# Binding the helix and strand face of a PadR family regulator

A tryptophan on a strand is the most distinctive residue of this site, offering a broad aromatic surface next to a stretch of helix. The target is a PadR family transcriptional regulator from Bacteroidota, possibly just one domain of it, and the binder was a 71-residue minibinder. All structures and binding effects here were computed, and none was tested experimentally.

Target: MNIENTQRQMRKGVLEYCILSIIRRNDEAYPGDIIDEMKGAGLQLFEGTLYPLLNRLKNGGFLSYRWVESTSGPPRKYFRLTEKGEQFYVLLESTWNELVSGVEVLTAER

Starting binder: EEKIEKILRLFASNFPDDVFQEYAEEALENGDADKIIKTFSAYFAENGGEEYKEDYETFLEDEIEELKERL

Each mutant was built on the working design, meaning the best one up to that point.

## Helices 3 and 4 of the binder

Modeling suggested that, with E51D, Y56I and F59Y, the binder gained affinity. The starting design could not be placed reliably, but this mutant could. Its D51 formed a salt bridge with target R8 and a hydrogen bond to Q9, its I56 rested on target P52, and its Y59 lay against target Y51, P52 and N55. Complementary charge and nonpolar packing both plausibly helped, though no substitution was isolated. All three were carried forward.

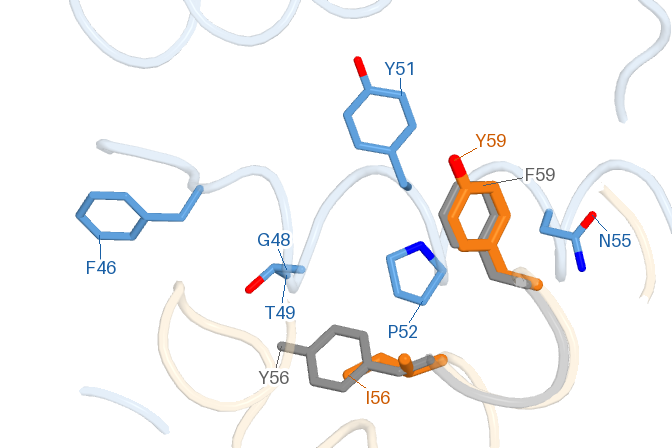
Binder F59Y and Y56I near target Y51, P52 and N55, with old side chains gray, new ones orange and target residues blue. The close-ups each come from a single predicted structure, whose polar contacts are dashed; some don't hold up in repeat predictions, and the text doesn't count them.

The thing to know about D55L with E66F is that the pair was predicted to weaken the interaction greatly. Binder D55 had formed a salt bridge with target R56, while binder E66 had paired with target K77 and hydrogen-bonded to Y65 and W67. Hydrophobic replacements cannot supply those bonds, which may be why no dependable binding mode remained.

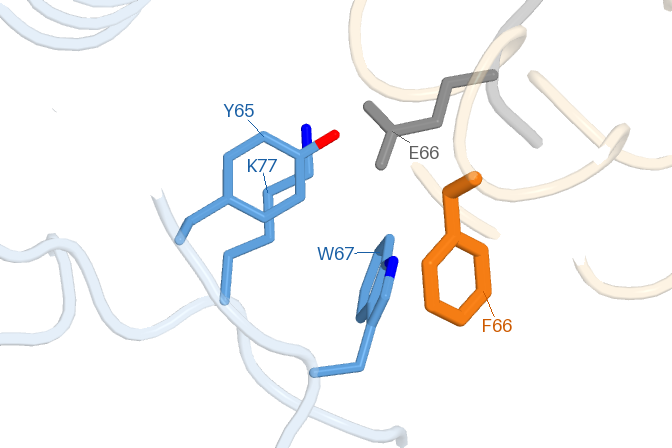
Binder E66F, overlaid on the earlier design's pose, with target Y65, W67 and K77.

The L10F, F44Y, E63R mutant was expected to bind far more weakly than the working design, and its placement was uncertain. Binder L10 had touched target P75, and binder F44 had covered target G48. Both grew larger, while E63R put a positive charge where a glutamate had paired with target K77. Crowding or repulsion could have been responsible.

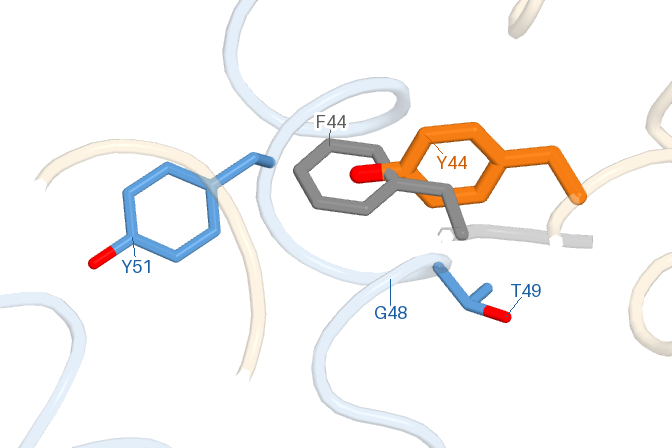
Binder F44Y beside target G48, T49 and Y51.

With N47Q and Y59H, modeling pointed to a large loss of affinity and gave no clear pose. Binder N47 had made a backbone-to-backbone hydrogen bond with target G48, and binder Y59 had spanned target Y51, P52 and N55. The smaller, more polar histidine may have covered that patch poorly, but the two effects could not be separated.

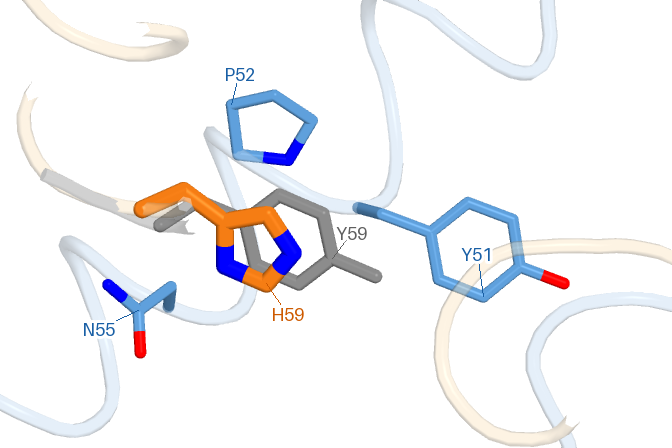
Binder Y59H with target Y51, P52 and N55.

G48T with R70M weakened the predicted interaction and left the binding mode unresolved. The backbone of binder G48 had hydrogen-bonded to target T49, and binder R70 had lain on target W67 while pairing with E69. Threonine restricts a loop more than glycine does, and methionine has no charge, so either could have cost something. The working design still held only its first three substitutions.

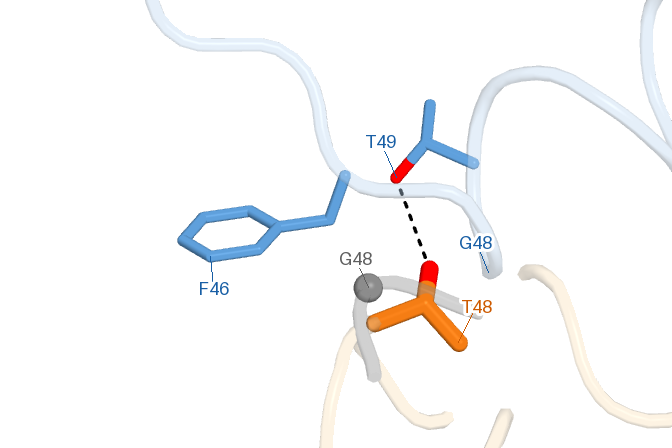
Binder G48T near target F46, G48 and T49.

## The binder's loops and their neighboring helices

The N14Q, P16R, F44M, T58Q mutant was expected to bind far more strongly than the working design. Binder N14 had only grazed the target, whereas the longer Q14 reached target W67, hydrogen-bonded to the backbone of P75 and used its own backbone to bond with Y51. Binder P16 had merely brushed target E47. Its replacement, R16, formed a salt bridge with target D36, a hydrogen bond to the G32 backbone and a backbone hydrogen bond to E47, which neighboring binder D17 now also engaged. Removing proline frees a backbone NH, which may have helped this loop.

Binder M44 kept the contact with target G48 and added P52, while binder Q58 stayed marginal and binder N47 lost its backbone bond. All four substitutions were kept, with the credit undivided.

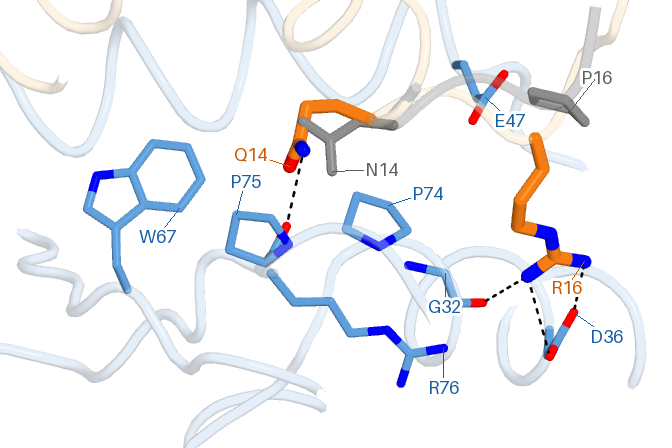
Binder N14Q and P16R with target G32, D36, E47, W67 and P75.

Modeling suggested that D51F with E66N cost the binder a great deal of affinity. Binder F51 still lay against target R8 and Q9, but without the aspartate's salt bridge and hydrogen bond. Binder N66 kept its bond to target Y65 yet let go of W67 and K77, and binder R16 lost its bond to target G32. Proximity was apparently a poor substitute for charge pairing.

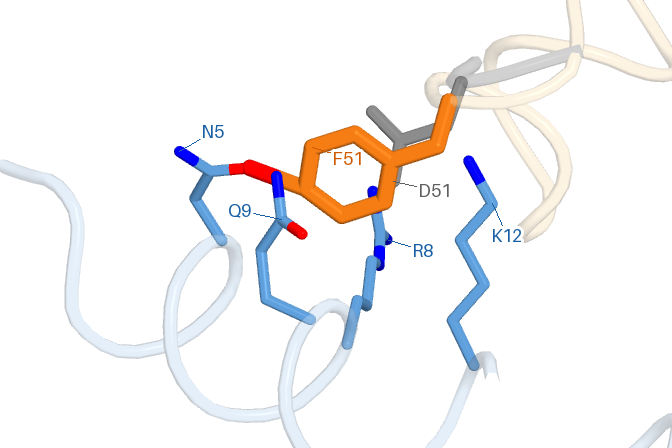
Binder D51F facing target R8, Q9 and K12.

Together, L10P, M44L and Y52R were predicted to weaken the interaction sharply. Binder Y52 had rested against target K12, T49 and L53, but arginine retained only T49, perhaps disfavored by the nearby lysine. Binder P10, a potential helix breaker, hardly reached target P75, and binder L44 traded target P52 for E47. Binder Q14, D17 and D51 also lost hydrogen bonds, and new contacts elsewhere, including binder E66 with target K58, evidently did not compensate.

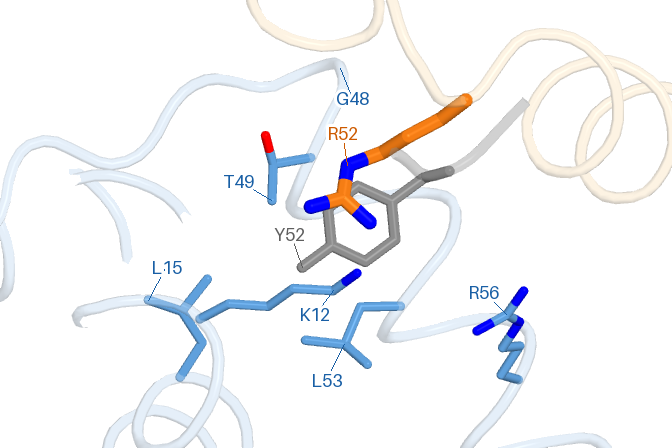
Binder Y52R among target K12, T49, L53 and R56.

The M44Q, N47M, E63F, L67K mutant would presumably bind much more weakly, and it had no trustworthy pose. Polar side chains replaced binder M44, which had covered target G48 and P52, and binder L67, which had leaned on target W67. E63F removed a partner of target K77, while binder N47 had little contact to lose. The mismatch in polarity was a plausible cause.

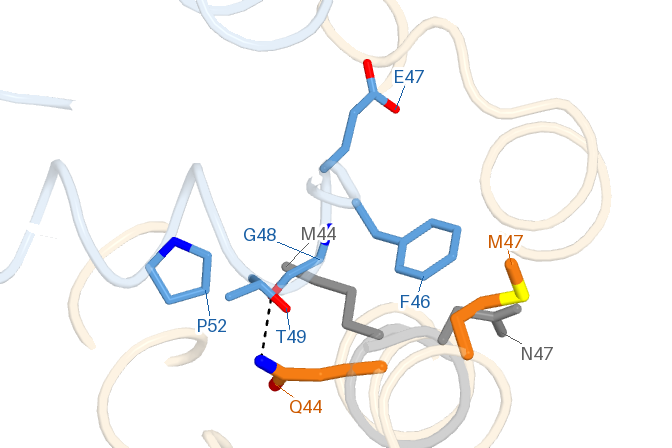
Binder M44Q and N47M near target F46, G48 and P52.

Modeling indicated a steep drop in affinity for F15M, G49I, E63Q and L67F, again without a settled pose. Binder F15 had laid its ring against target E47 and Y51, and binder G49 had sat at the edge of target G48 and T49, where isoleucine might not fit. The other substitutions neutralized a partner of target K77 and added bulk beside target W67. No single culprit could be identified.

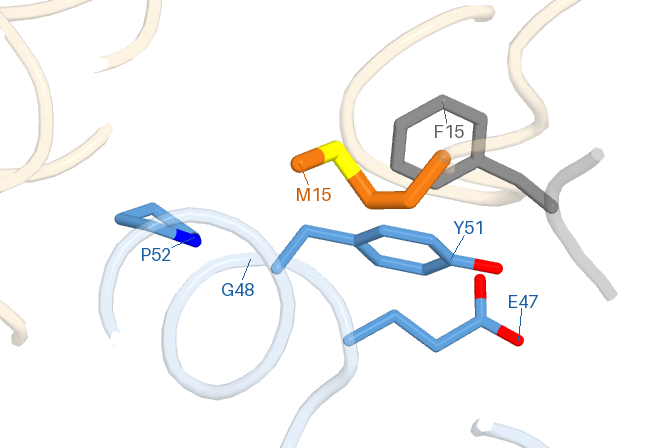
Binder F15M beside target E47, G48 and Y51.

The combination of S13G, F15Y, D51P and Y52L greatly weakened the computed interaction, and the binder could no longer be placed with confidence. Binder S13 had touched target P74, and binder F15 had touched target E47 and Y51. Proline could not reproduce the bonds from binder D51 to target R8 and Q9, and leucine offered target K12, T49 and L53 less surface than tyrosine, so the losses may have added up. The working design remained the one that introduced Q14 and R16.

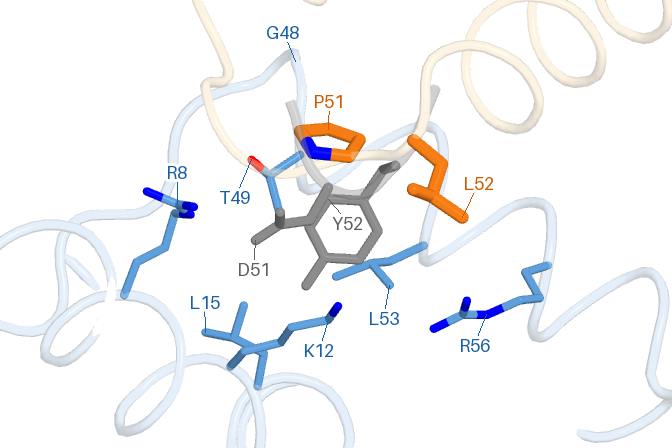
Binder D51P and Y52L, overlaid on the earlier design's pose, with target R8, K12, T49 and L53.

## Around the target's F46 loop and W67 strand

The N47Q, L71V mutant was expected to bind more strongly than the working design. Binder N47 had only skimmed target F46 and G48, while Q47, one methylene longer, settled against F46 and hydrogen-bonded to the G48 backbone. Binder position 71 made no lasting contact either way, making Q47 the likelier contributor. N47Q had fared badly earlier, but that was alongside Y59H and on a different background. Both substitutions were carried forward.

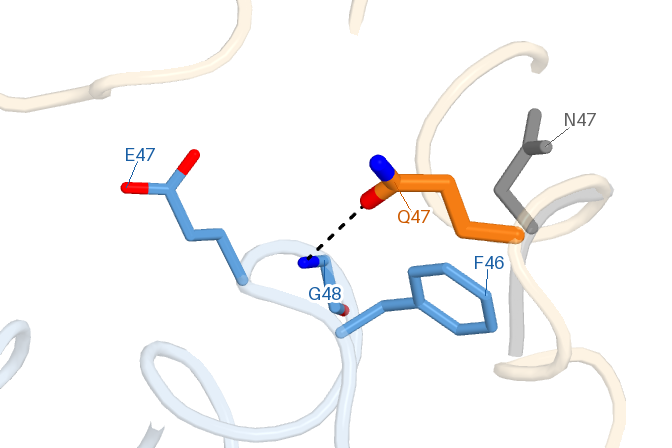
Binder N47Q next to target F46, E47 and G48.

Modeling suggested that, with D17L and E66D, the binder lost much of its affinity. Binder L17 no longer made the backbone hydrogen bond to target E47. Binder D66 still bonded to target Y65 and K77 but lost W67, just as the equally short asparagine had. Glutamate's reach therefore seemed to matter, although neither shortening was tried alone.

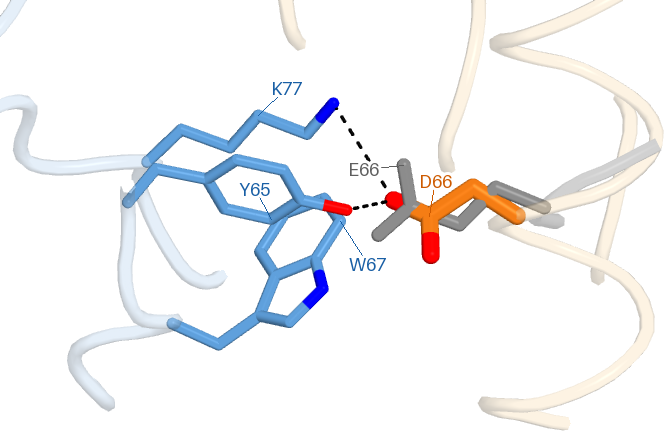
Binder E66D with target Y65, W67 and K77.

Taken together, Q14N, A33F, Q58E and Y59F weakened the predicted interaction. Binder N14 kept the backbone bond to target Y51 but fell short of W67 and P75, and binder L10 also slipped off P75. Binder F59 preserved the tyrosine's contacts, E58 gained a hydrogen bond to target N59, and binder position 33 stayed outside the interface. That left the shortening at position 14 as the most visible explanation.

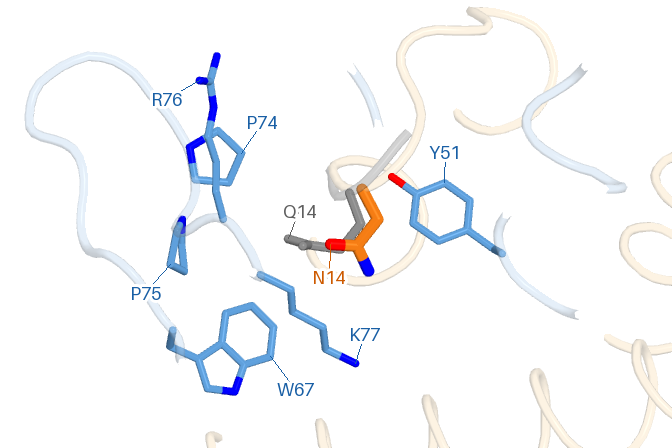
Binder Q14N near target Y51, W67 and P75.

The L10Q, Q47Y, D62E, E63D mutant would presumably bind far more weakly, with no reliable pose emerging. Binder L10 had given target P75 a nonpolar partner, and binder Q47 had fitted against target F46 and G48. Binder D62 had hydrogen-bonded to target N55 and N59, and binder E63 had paired with target K77. Swapping those acids preserved charge but altered reach, which may have compounded the other changes.

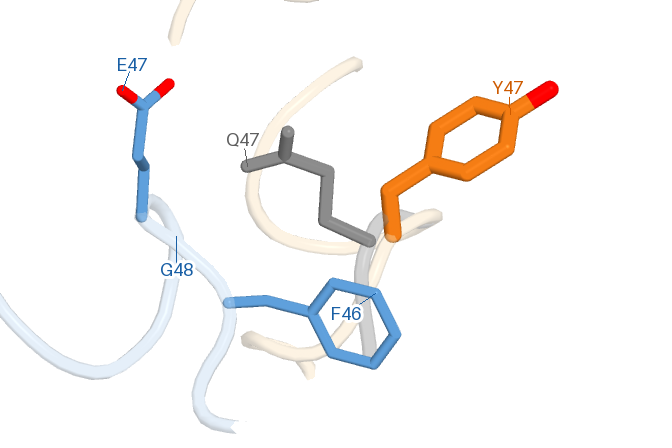
Binder Q47Y beside target F46, E47 and G48.

Modeling suggested that R16N with Y52S lowered affinity. Binder N16 kept the backbone bond to target E47 and found Y30, but gave up G32 and the D36 salt bridge. Binder S52 made no persistent contact, and the nearby salt bridge from binder D51 to target R8 disappeared. The tyrosine may have helped hold that loop in place.

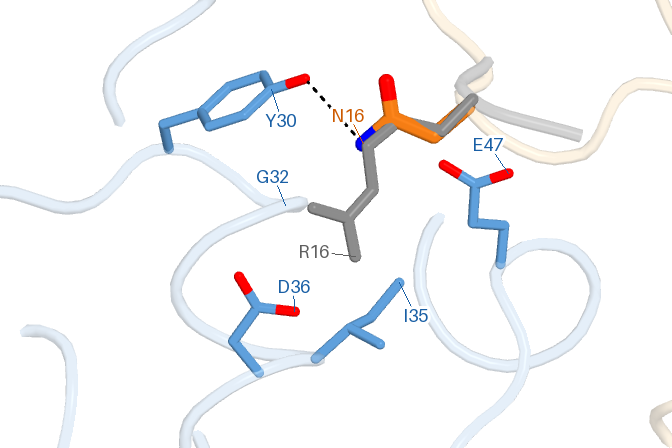
Binder R16N with target Y30, G32, D36 and E47.

## The whole interface

The best design overall carried N14Q, P16R, F44M, N47Q, E51D, Y56I, T58Q, F59Y and L71V. It was predicted to bind far better than the start, with a confidently modeled interface.

Final binder: EEKIEKILRLFASQFRDDVFQEYAEEALENGDADKIIKTFSAYMAEQGGEDYKEDIEQYLEDEIEELKERV

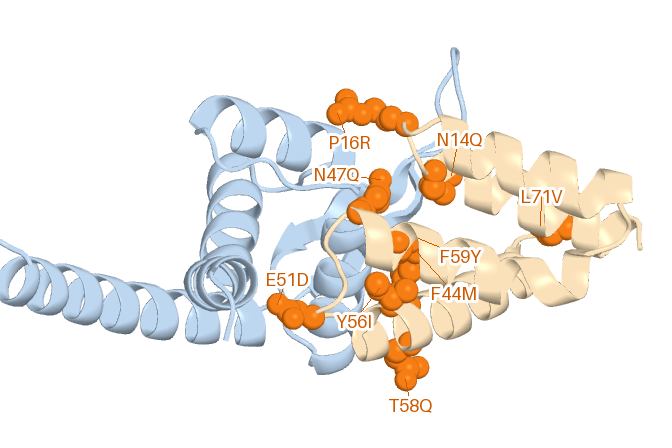
The final complex, with the target pale blue, the binder pale orange and side chains that differ from the start as orange spheres.

Because substitutions came in groups, the preferences at individual positions were inferred. The predictions favored a nonpolar center, with binder M44, I56 and Y59 around target P52, flanked by aromatic rings at binder positions 15 and 52. Around it they favored matched charges: binder D51 for target R8, D55 for R56, E63 and E66 for K77, R16 for D36, and R70 for E69.

Length appeared to matter too. The models favored glutamine at binder positions 14 and 47, glutamate at 66, and a short acid at 62 facing target N55 and N59. Target W67 was best served by binder Q14, E66, L67 and R70 together, with binder L10 against target P75. The predictions argued against neutralizing or reversing the paired charges, shortening the side chains that reached W67, replacing binder Y52 with something nonaromatic, or adding bulk at binder glycines 48 and 49.